# Side-chain substitutions in a minibinder against HupJ

The target was the hydrogenase expression/formation protein HupJ from Hyphomicrobiales.

Target sequence: MSAATIGERLASIYRAIAEGAMRGMPICNPDLEVQAVGFRGHAGHAIGVVVTPWFMNIVLAEVAGGPALPPARLGDVRAVSLPAGRIEVTVGELDGFGRLDAASLFSPMFGFADPAATYQTAAAAMAALFKPDGYDVPPPARDRRALLFGRGSSAP

Starting binder sequence: MKEFYLMISLRAEEDGKIARLTRYFNVKDFTLDILDDFIKEFKEYLIDEGFEDPDNYEIGMFLIEIEP

All structures and changes in binding described here came from computation, not from experiment.

## 1. Binder position 61

The first mutant changed M to V at position 61, in the binder's third strand. M61 had rested against the target's I27, W54, F55 and S107, with backbone hydrogen bonds to N57 and S107.

The mutant came out behind in the prediction, so the starting sequence remained the working design. V61 kept the N57 bond and touched S107, and the binder's I59 gained contact with target R144. Valine was probably too short to reach the hydrophobic cluster of I27, W54 and F55.

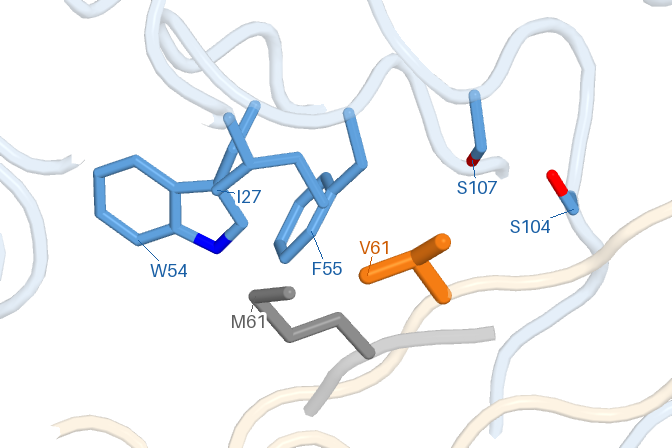
M to V at position 61, with the old side chain gray, the new one orange, and target residues including I27, W54 and F55 blue. Here and below, any dashes link polar atoms that lie close in one sampled model; the description keeps to bonds found in a majority of the models.

## 2. Binder position 27

The loop residue V27, which lay against the target's M22 and M25, was altered by substituting V to K at position 27.

The calculation strongly disfavored this mutant, and valine stayed. No reliable binding pose emerged, so contacts could not explain the result, although a long, charged side chain plausibly suited these methionines less than a compact, nonpolar one.

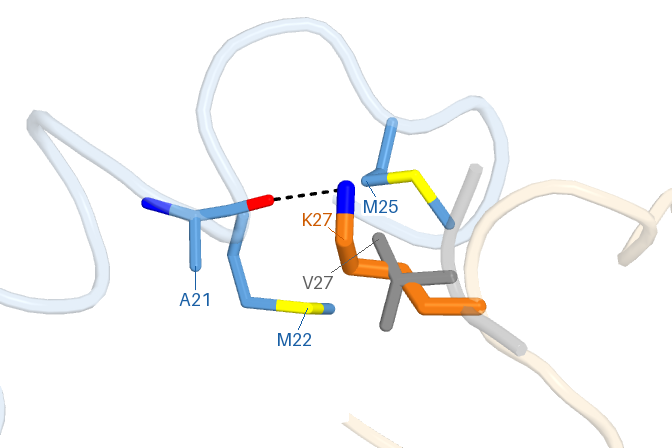
V to K at position 27, with target A21, M22 and M25.

## 3. Binder position 20

In the second strand, R to K at position 20 replaced an arginine that formed a salt bridge with the target's E88.

The two designs were about level by the score, and arginine was retained. K20 lost the bridge and only grazed target V77. The bridge therefore seemed dispensable, perhaps because the binder's R11 also paired with E88.

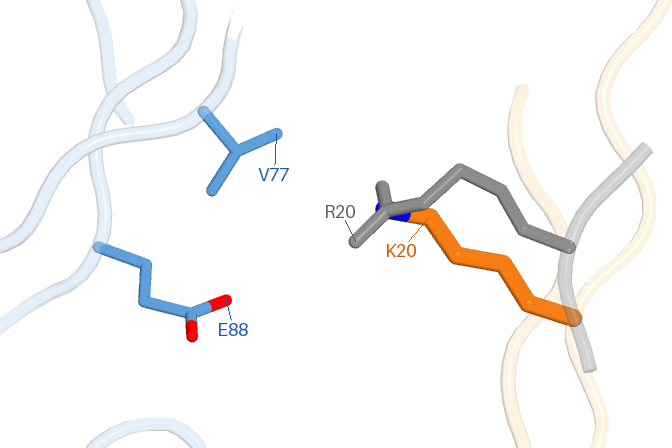
R to K at position 20, with target V77 and E88.

## 4. Binder position 27

The substitution V to M at position 27 placed a flexible, nonpolar side chain where valine had touched the target's M22 and M25.

This mutant was far inferior by the score and was set aside. It could not be placed on the target with confidence. Hydrophobicity alone was apparently insufficient here, which suggested that valine's small, branched shape mattered.

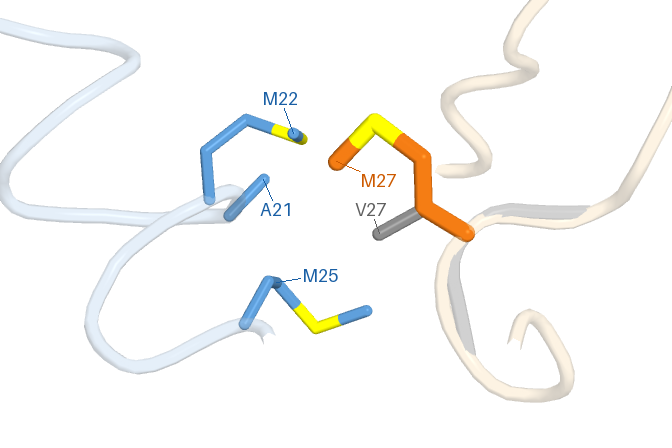
V to M at position 27, overlaid on the earlier design's pose, with target A21, M22 and M25.

## 5. Binder position 2

Near the binder's amino terminus, K to S at position 2 removed a lysine that made only glancing contact with the target's D95.

The modelled interface deteriorated, and lysine was kept. S2 had no persistent partner, while the binder's E67 now lay close to the similarly charged D95. The lysine may have helped offset repulsion in this acidic neighborhood.

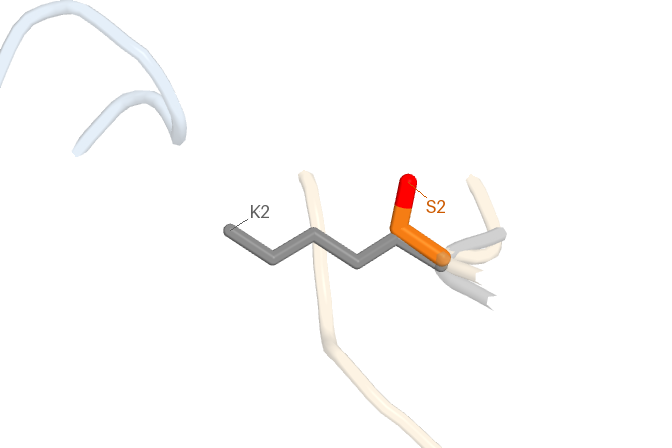
K to S at position 2, with the old binder overlaid on the new pose and no target residue near enough to draw.

## 6. Binder position 61

This mutant carried M to Y at position 61, putting an aromatic ring where methionine had met the target's I27, W54, F55 and S107.

It came out ahead in the prediction and became the working design. Y61 preserved those contacts and the backbone hydrogen bonds, and also reached target P108. Elsewhere, the binder's L6 replaced its L32 against target I27, and its F30 met target M25. The broad ring probably filled the hydrophobic site more completely.

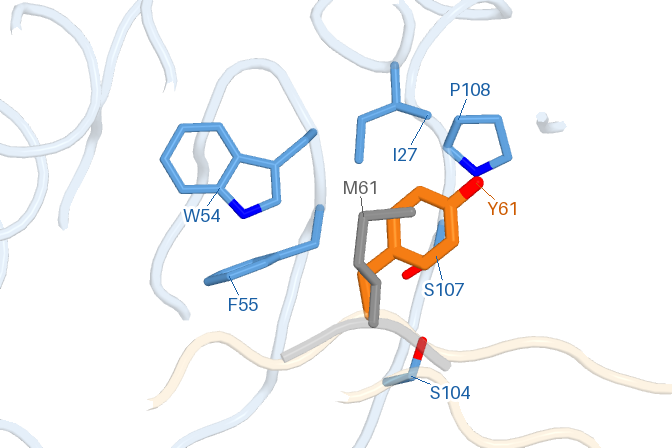
M to Y at position 61, with target I27, W54, F55, S107 and P108.

## 7. Binder position 63

Further along the third strand, L to V at position 63 shortened a side chain that touched the target's Y14, I17 and M22.

The modelled interface deteriorated sharply, and leucine remained. V63 held I17 and M22 but exchanged Y14 for W54. The binder shifted, separating its M7 from target T90 and its Y61 from target F55. Leucine's reach may have been needed to seat the sheet.

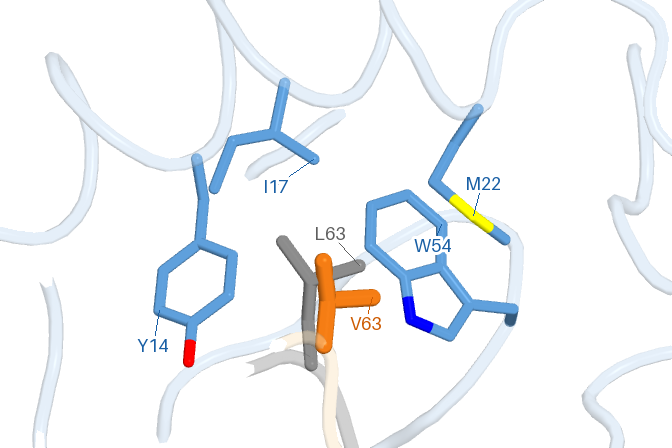
L to V at position 63, with target Y14, I17, M22 and W54.

## 8. Binder position 65

The substitution E to N at position 65 exchanged an acid for a shorter, neutral amide. E65 had hydrogen-bonded to the backbone of the target's D95 while lying near its negative charge.

The calculation favored the mutant, which was carried forward. N65 kept that bond and packed against both L94 and D95; the binder's Y24 and L63 gained contacts with target L74 and W54, respectively. The likely benefit was relief of repulsion without loss of hydrogen bonding.

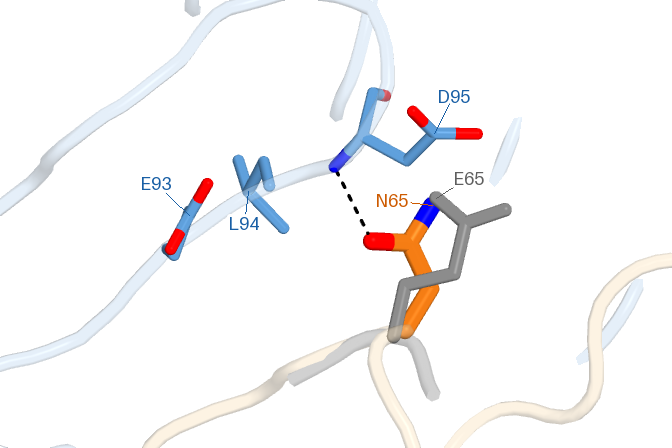
E to N at position 65, with target E93, L94 and D95.

## 9. Binder position 27

With V to W at position 27, a large indole replaced the valine adjoining the target's M22 and M25.

The mutant fell far behind the working design in the prediction and was dropped. W27 touched target A21 in place of the methionines, the binder moved, and its Y24 left target L74. The ring was probably too bulky for the space valine had occupied.

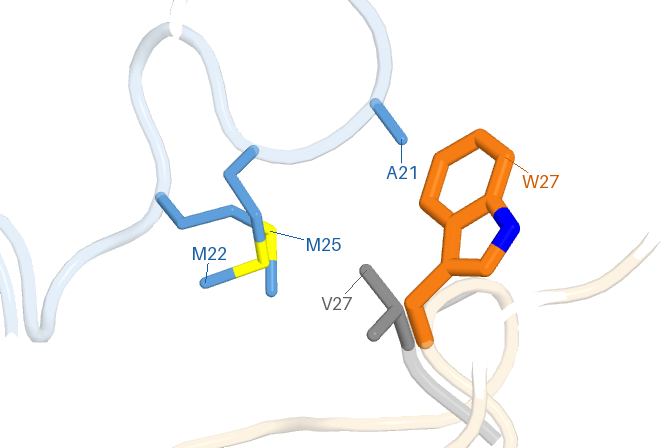
V to W at position 27, with target A21, M22 and M25.

## 10. Binder position 7

In the first strand, M to Y at position 7 altered a residue that leaned on the target's T90.

By the score the result was much inferior, so methionine stayed. Y7 still touched T90, but the binder's Y24 and I64 both lost target L74. A rigid ring may have held the neighboring surfaces apart where flexible methionine could adapt.

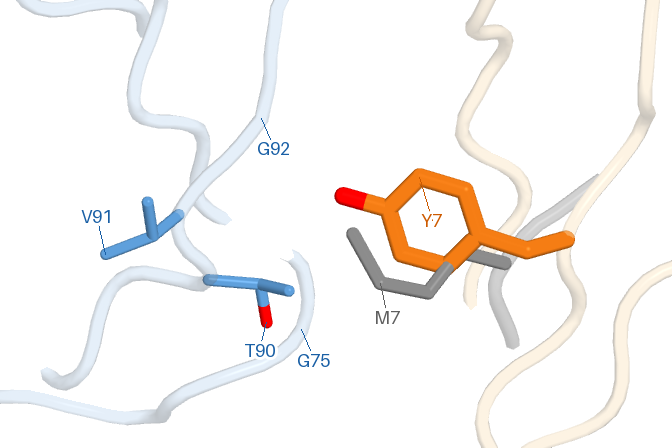
M to Y at position 7, with target G75, T90, V91 and G92.

## 11. Binder position 57

The next substitution, Y to H at position 57, affected a loop residue lying against the target's R145.

The prediction was essentially unchanged, and the working design kept tyrosine. H57 made no lasting contact with the target, implying that the packing against R145 had contributed little.

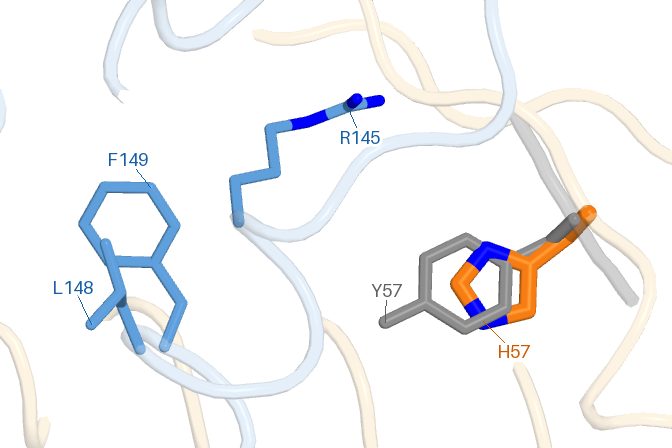
Y to H at position 57, with target R145, L148 and F149.

## 12. Binder position 6

The first-strand residue L6 contacted the target's M22 and I27. Substituting L to A at position 6 left a methyl group in its place.

This mutant was heavily disfavored by the calculation and was not retained. Its placement on the target was uncertain. Removing the leucine may have opened a gap in the hydrophobic interface or loosened the binder's own fold.

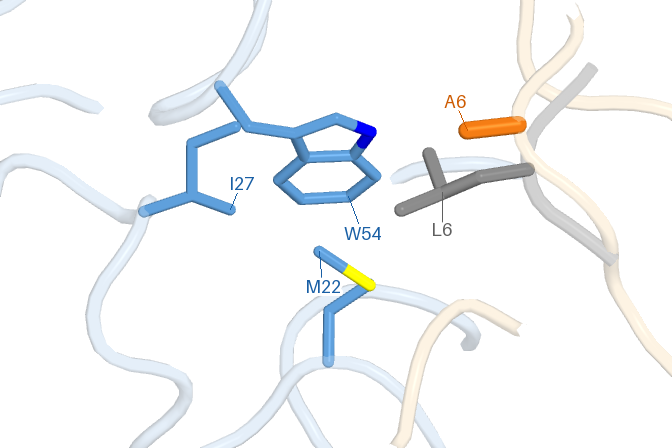
L to A at position 6, with target M22, I27 and W54.

## 13. Binder position 64

The substitution I to V at position 64 took one carbon from a third-strand side chain that touched the target's L74.

The mutant proved superior by the score and became the working design. V64 still touched L74, and the binder's N65 gained a backbone-to-backbone hydrogen bond with target E93. However, binder L63 lost target M22 and W54, and binder E58 approached the like-charged target D143. The smaller residue may have let the backbones draw together, though these mixed changes gave no clear explanation.

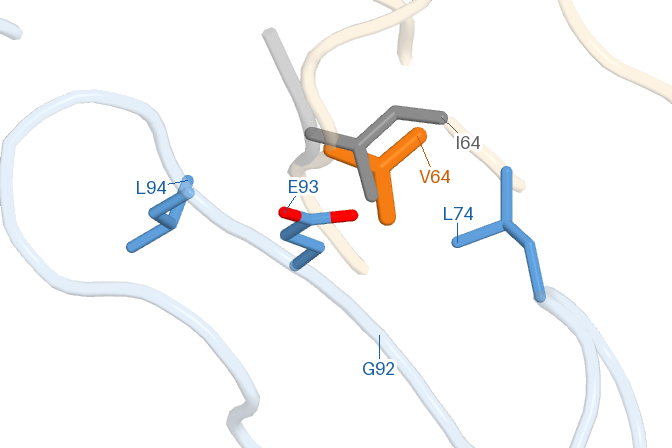
I to V at position 64, with target L74, G92, E93 and L94.

## 14. Binder position 61

Here Y to M at position 61 restored the starting residue, now alongside V64 and N65. Y61 had contacted the target's I27, W54, F55, S107 and P108.

The calculation disfavored the reversal, and tyrosine stayed. M61 kept all those partners except P108. The binder's L32, N56 and F62 gained contacts, but its L6 left target I27, its Y24 left L74, and its R11 lost the salt bridge to E88. This again suggested that the ring filled the site better.

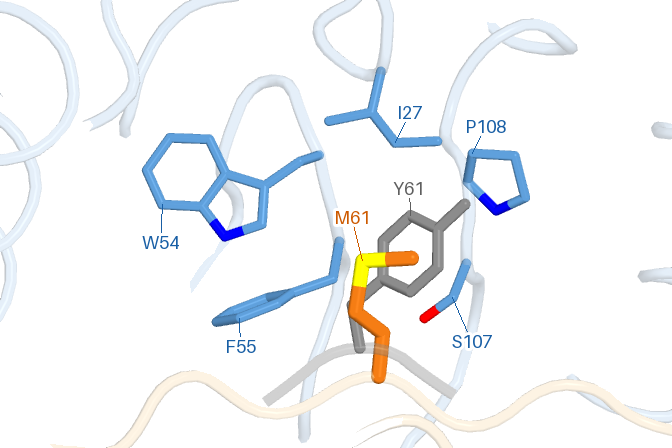
Y to M at position 61, with target I27, W54, F55, S107 and P108.

## 15. Binder position 58

The binder's E58 formed a salt bridge with the target's R144 while lying near its acidic D143. Substituting E to D at position 58 kept the charge on a shorter side chain.

Neither design was clearly favored by the calculation, and glutamate remained. D58 engaged no target residue consistently, so the lost attraction and the lost repulsion may have roughly cancelled.

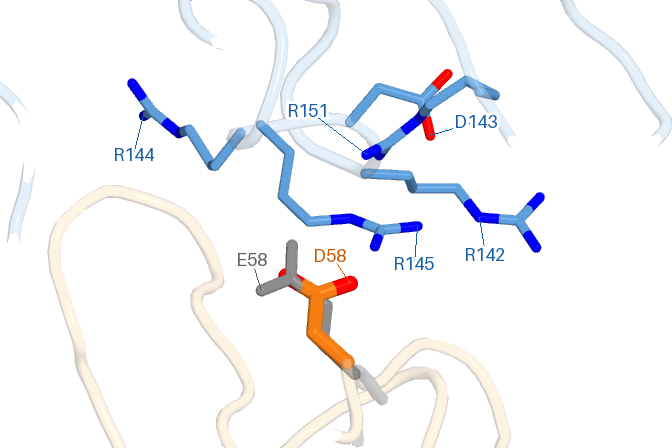
E to D at position 58, with target R142, D143, R144 and R145.

## 16. Binder position 27

The substitution V to F at position 27 presented a phenyl ring to valine's partners on the target, M22 and M25.

The modelled interface deteriorated greatly, and valine was kept. F27 touched target A21 and M25 but not M22. The binder's L63 regained target W54, while its M7 left T90 and its E58 moved away from D143. Like the other replacements here, phenylalanine seemed unable to reproduce valine's compact fit.

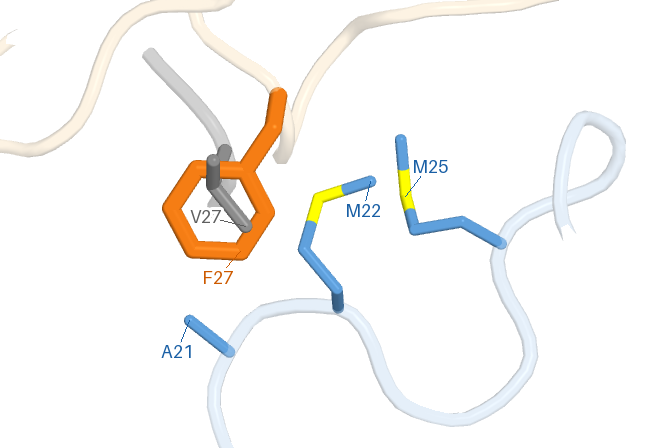
V to F at position 27, with target A21, M22 and M25.

## 17. Binder position 7

The substitution M to Y at position 7 was repeated in the working design containing V64, where methionine touched the target's G75 and T90.

The mutant came out far behind in the prediction and was discarded. Y7 kept both contacts and hydrogen-bonded to the G75 backbone. The binder's L63 regained target M22 and its E58 left D143, but its V64 lost L74. Since both Y7 mutants lost packing on L74, that disruption plausibly outweighed the new bond.

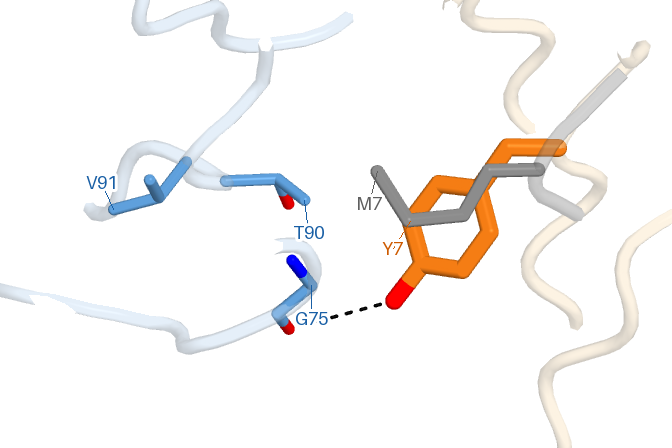
M to Y at position 7, with target G75, T90 and V91.

## 18. Binder position 62

In the third strand, F to R at position 62 replaced a ring that sat against the target's T90, A102 and A103.

Arginine was strongly disfavored by the calculation, leaving the working design as it was. No dependable pose was obtained. A likely difficulty was burying a charge against small, uncharged residues that could not compensate for it.

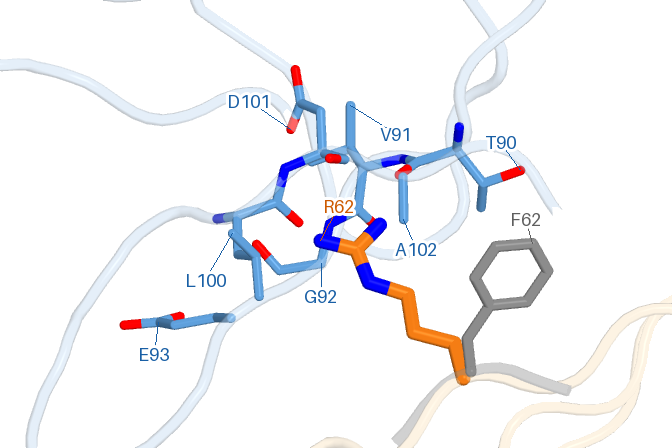
F to R at position 62, overlaid on the earlier design's pose, with target residues including T90, G92 and A102.

## 19. Binder position 60

The substitution G to N at position 60 added a side chain where glycine had only brushed the target's S104 and S107.

The mutant was inferior by the score, and glycine was retained. N60 packed against S104 and hydrogen-bonded to it, but the binder shifted, taking its F62 off target A103 and its E58 away from D143. Glycine probably allowed a close approach worth more than the added bond.

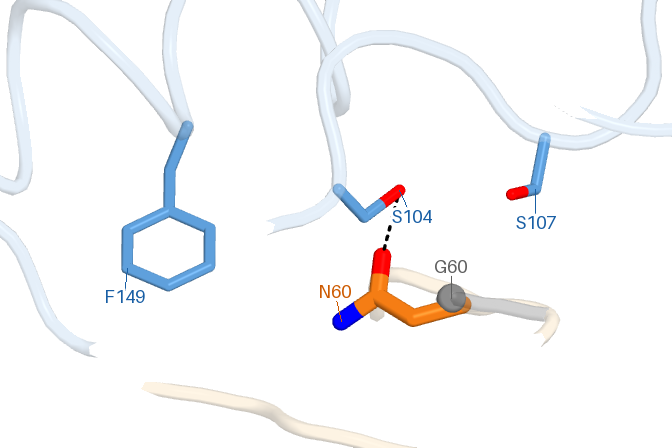
G to N at position 60, with target S104, S107 and F149.

## The resulting design and the target's preferences

The best design combined M to Y at position 61, I to V at position 64 and E to N at position 65. It came out far ahead of the start in the prediction, and its interface was modelled with confidence.

Final binder sequence: MKEFYLMISLRAEEDGKIARLTRYFNVKDFTLDILDDFIKEFKEYLIDEGFEDPDNYEIGYFLVNIEP

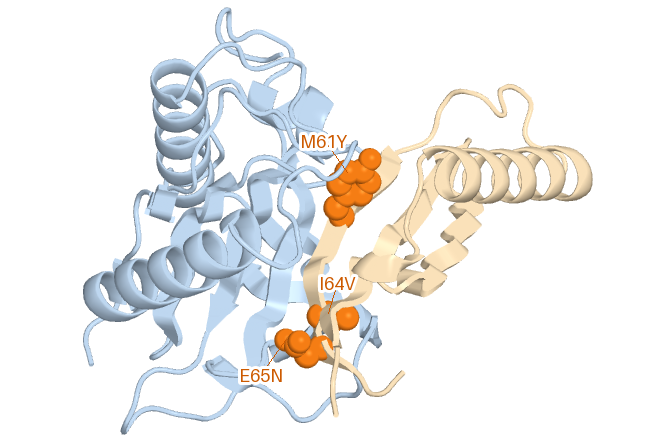
The final complex, with the target pale blue, the binder pale orange, and side chains that differ from the start as orange spheres.

The predictions favored an interface built around the binder's third strand. At position 61, tyrosine suited the target's I27, W54, F55 and P108 better than methionine, which in turn surpassed valine. Phenylalanine was preferred to arginine at 62, and leucine's reach toward target Y14 to valine at 63. Smaller residues were favored at 60 (glycine) and 64 (valine), and a neutral hydrogen-bonding amide at 65, beside the target's acidic D95.

Outside that strand, the calculation favored compact valine at binder position 27 against target M22 and M25, leucine's nonpolar bulk at 6, flexible methionine at 7 and positively charged lysine at 2. Positions 20, 57 and 58 tolerated the conservative substitutions tried.

The predictions argued against enlarging positions 27 or 60, trimming the leucines at 6 or 63, placing tyrosine at 7, or putting a positive charge at 62 or an acid at 65. An added hydrogen bond did not improve predicted binding when neighboring packing was lost with it.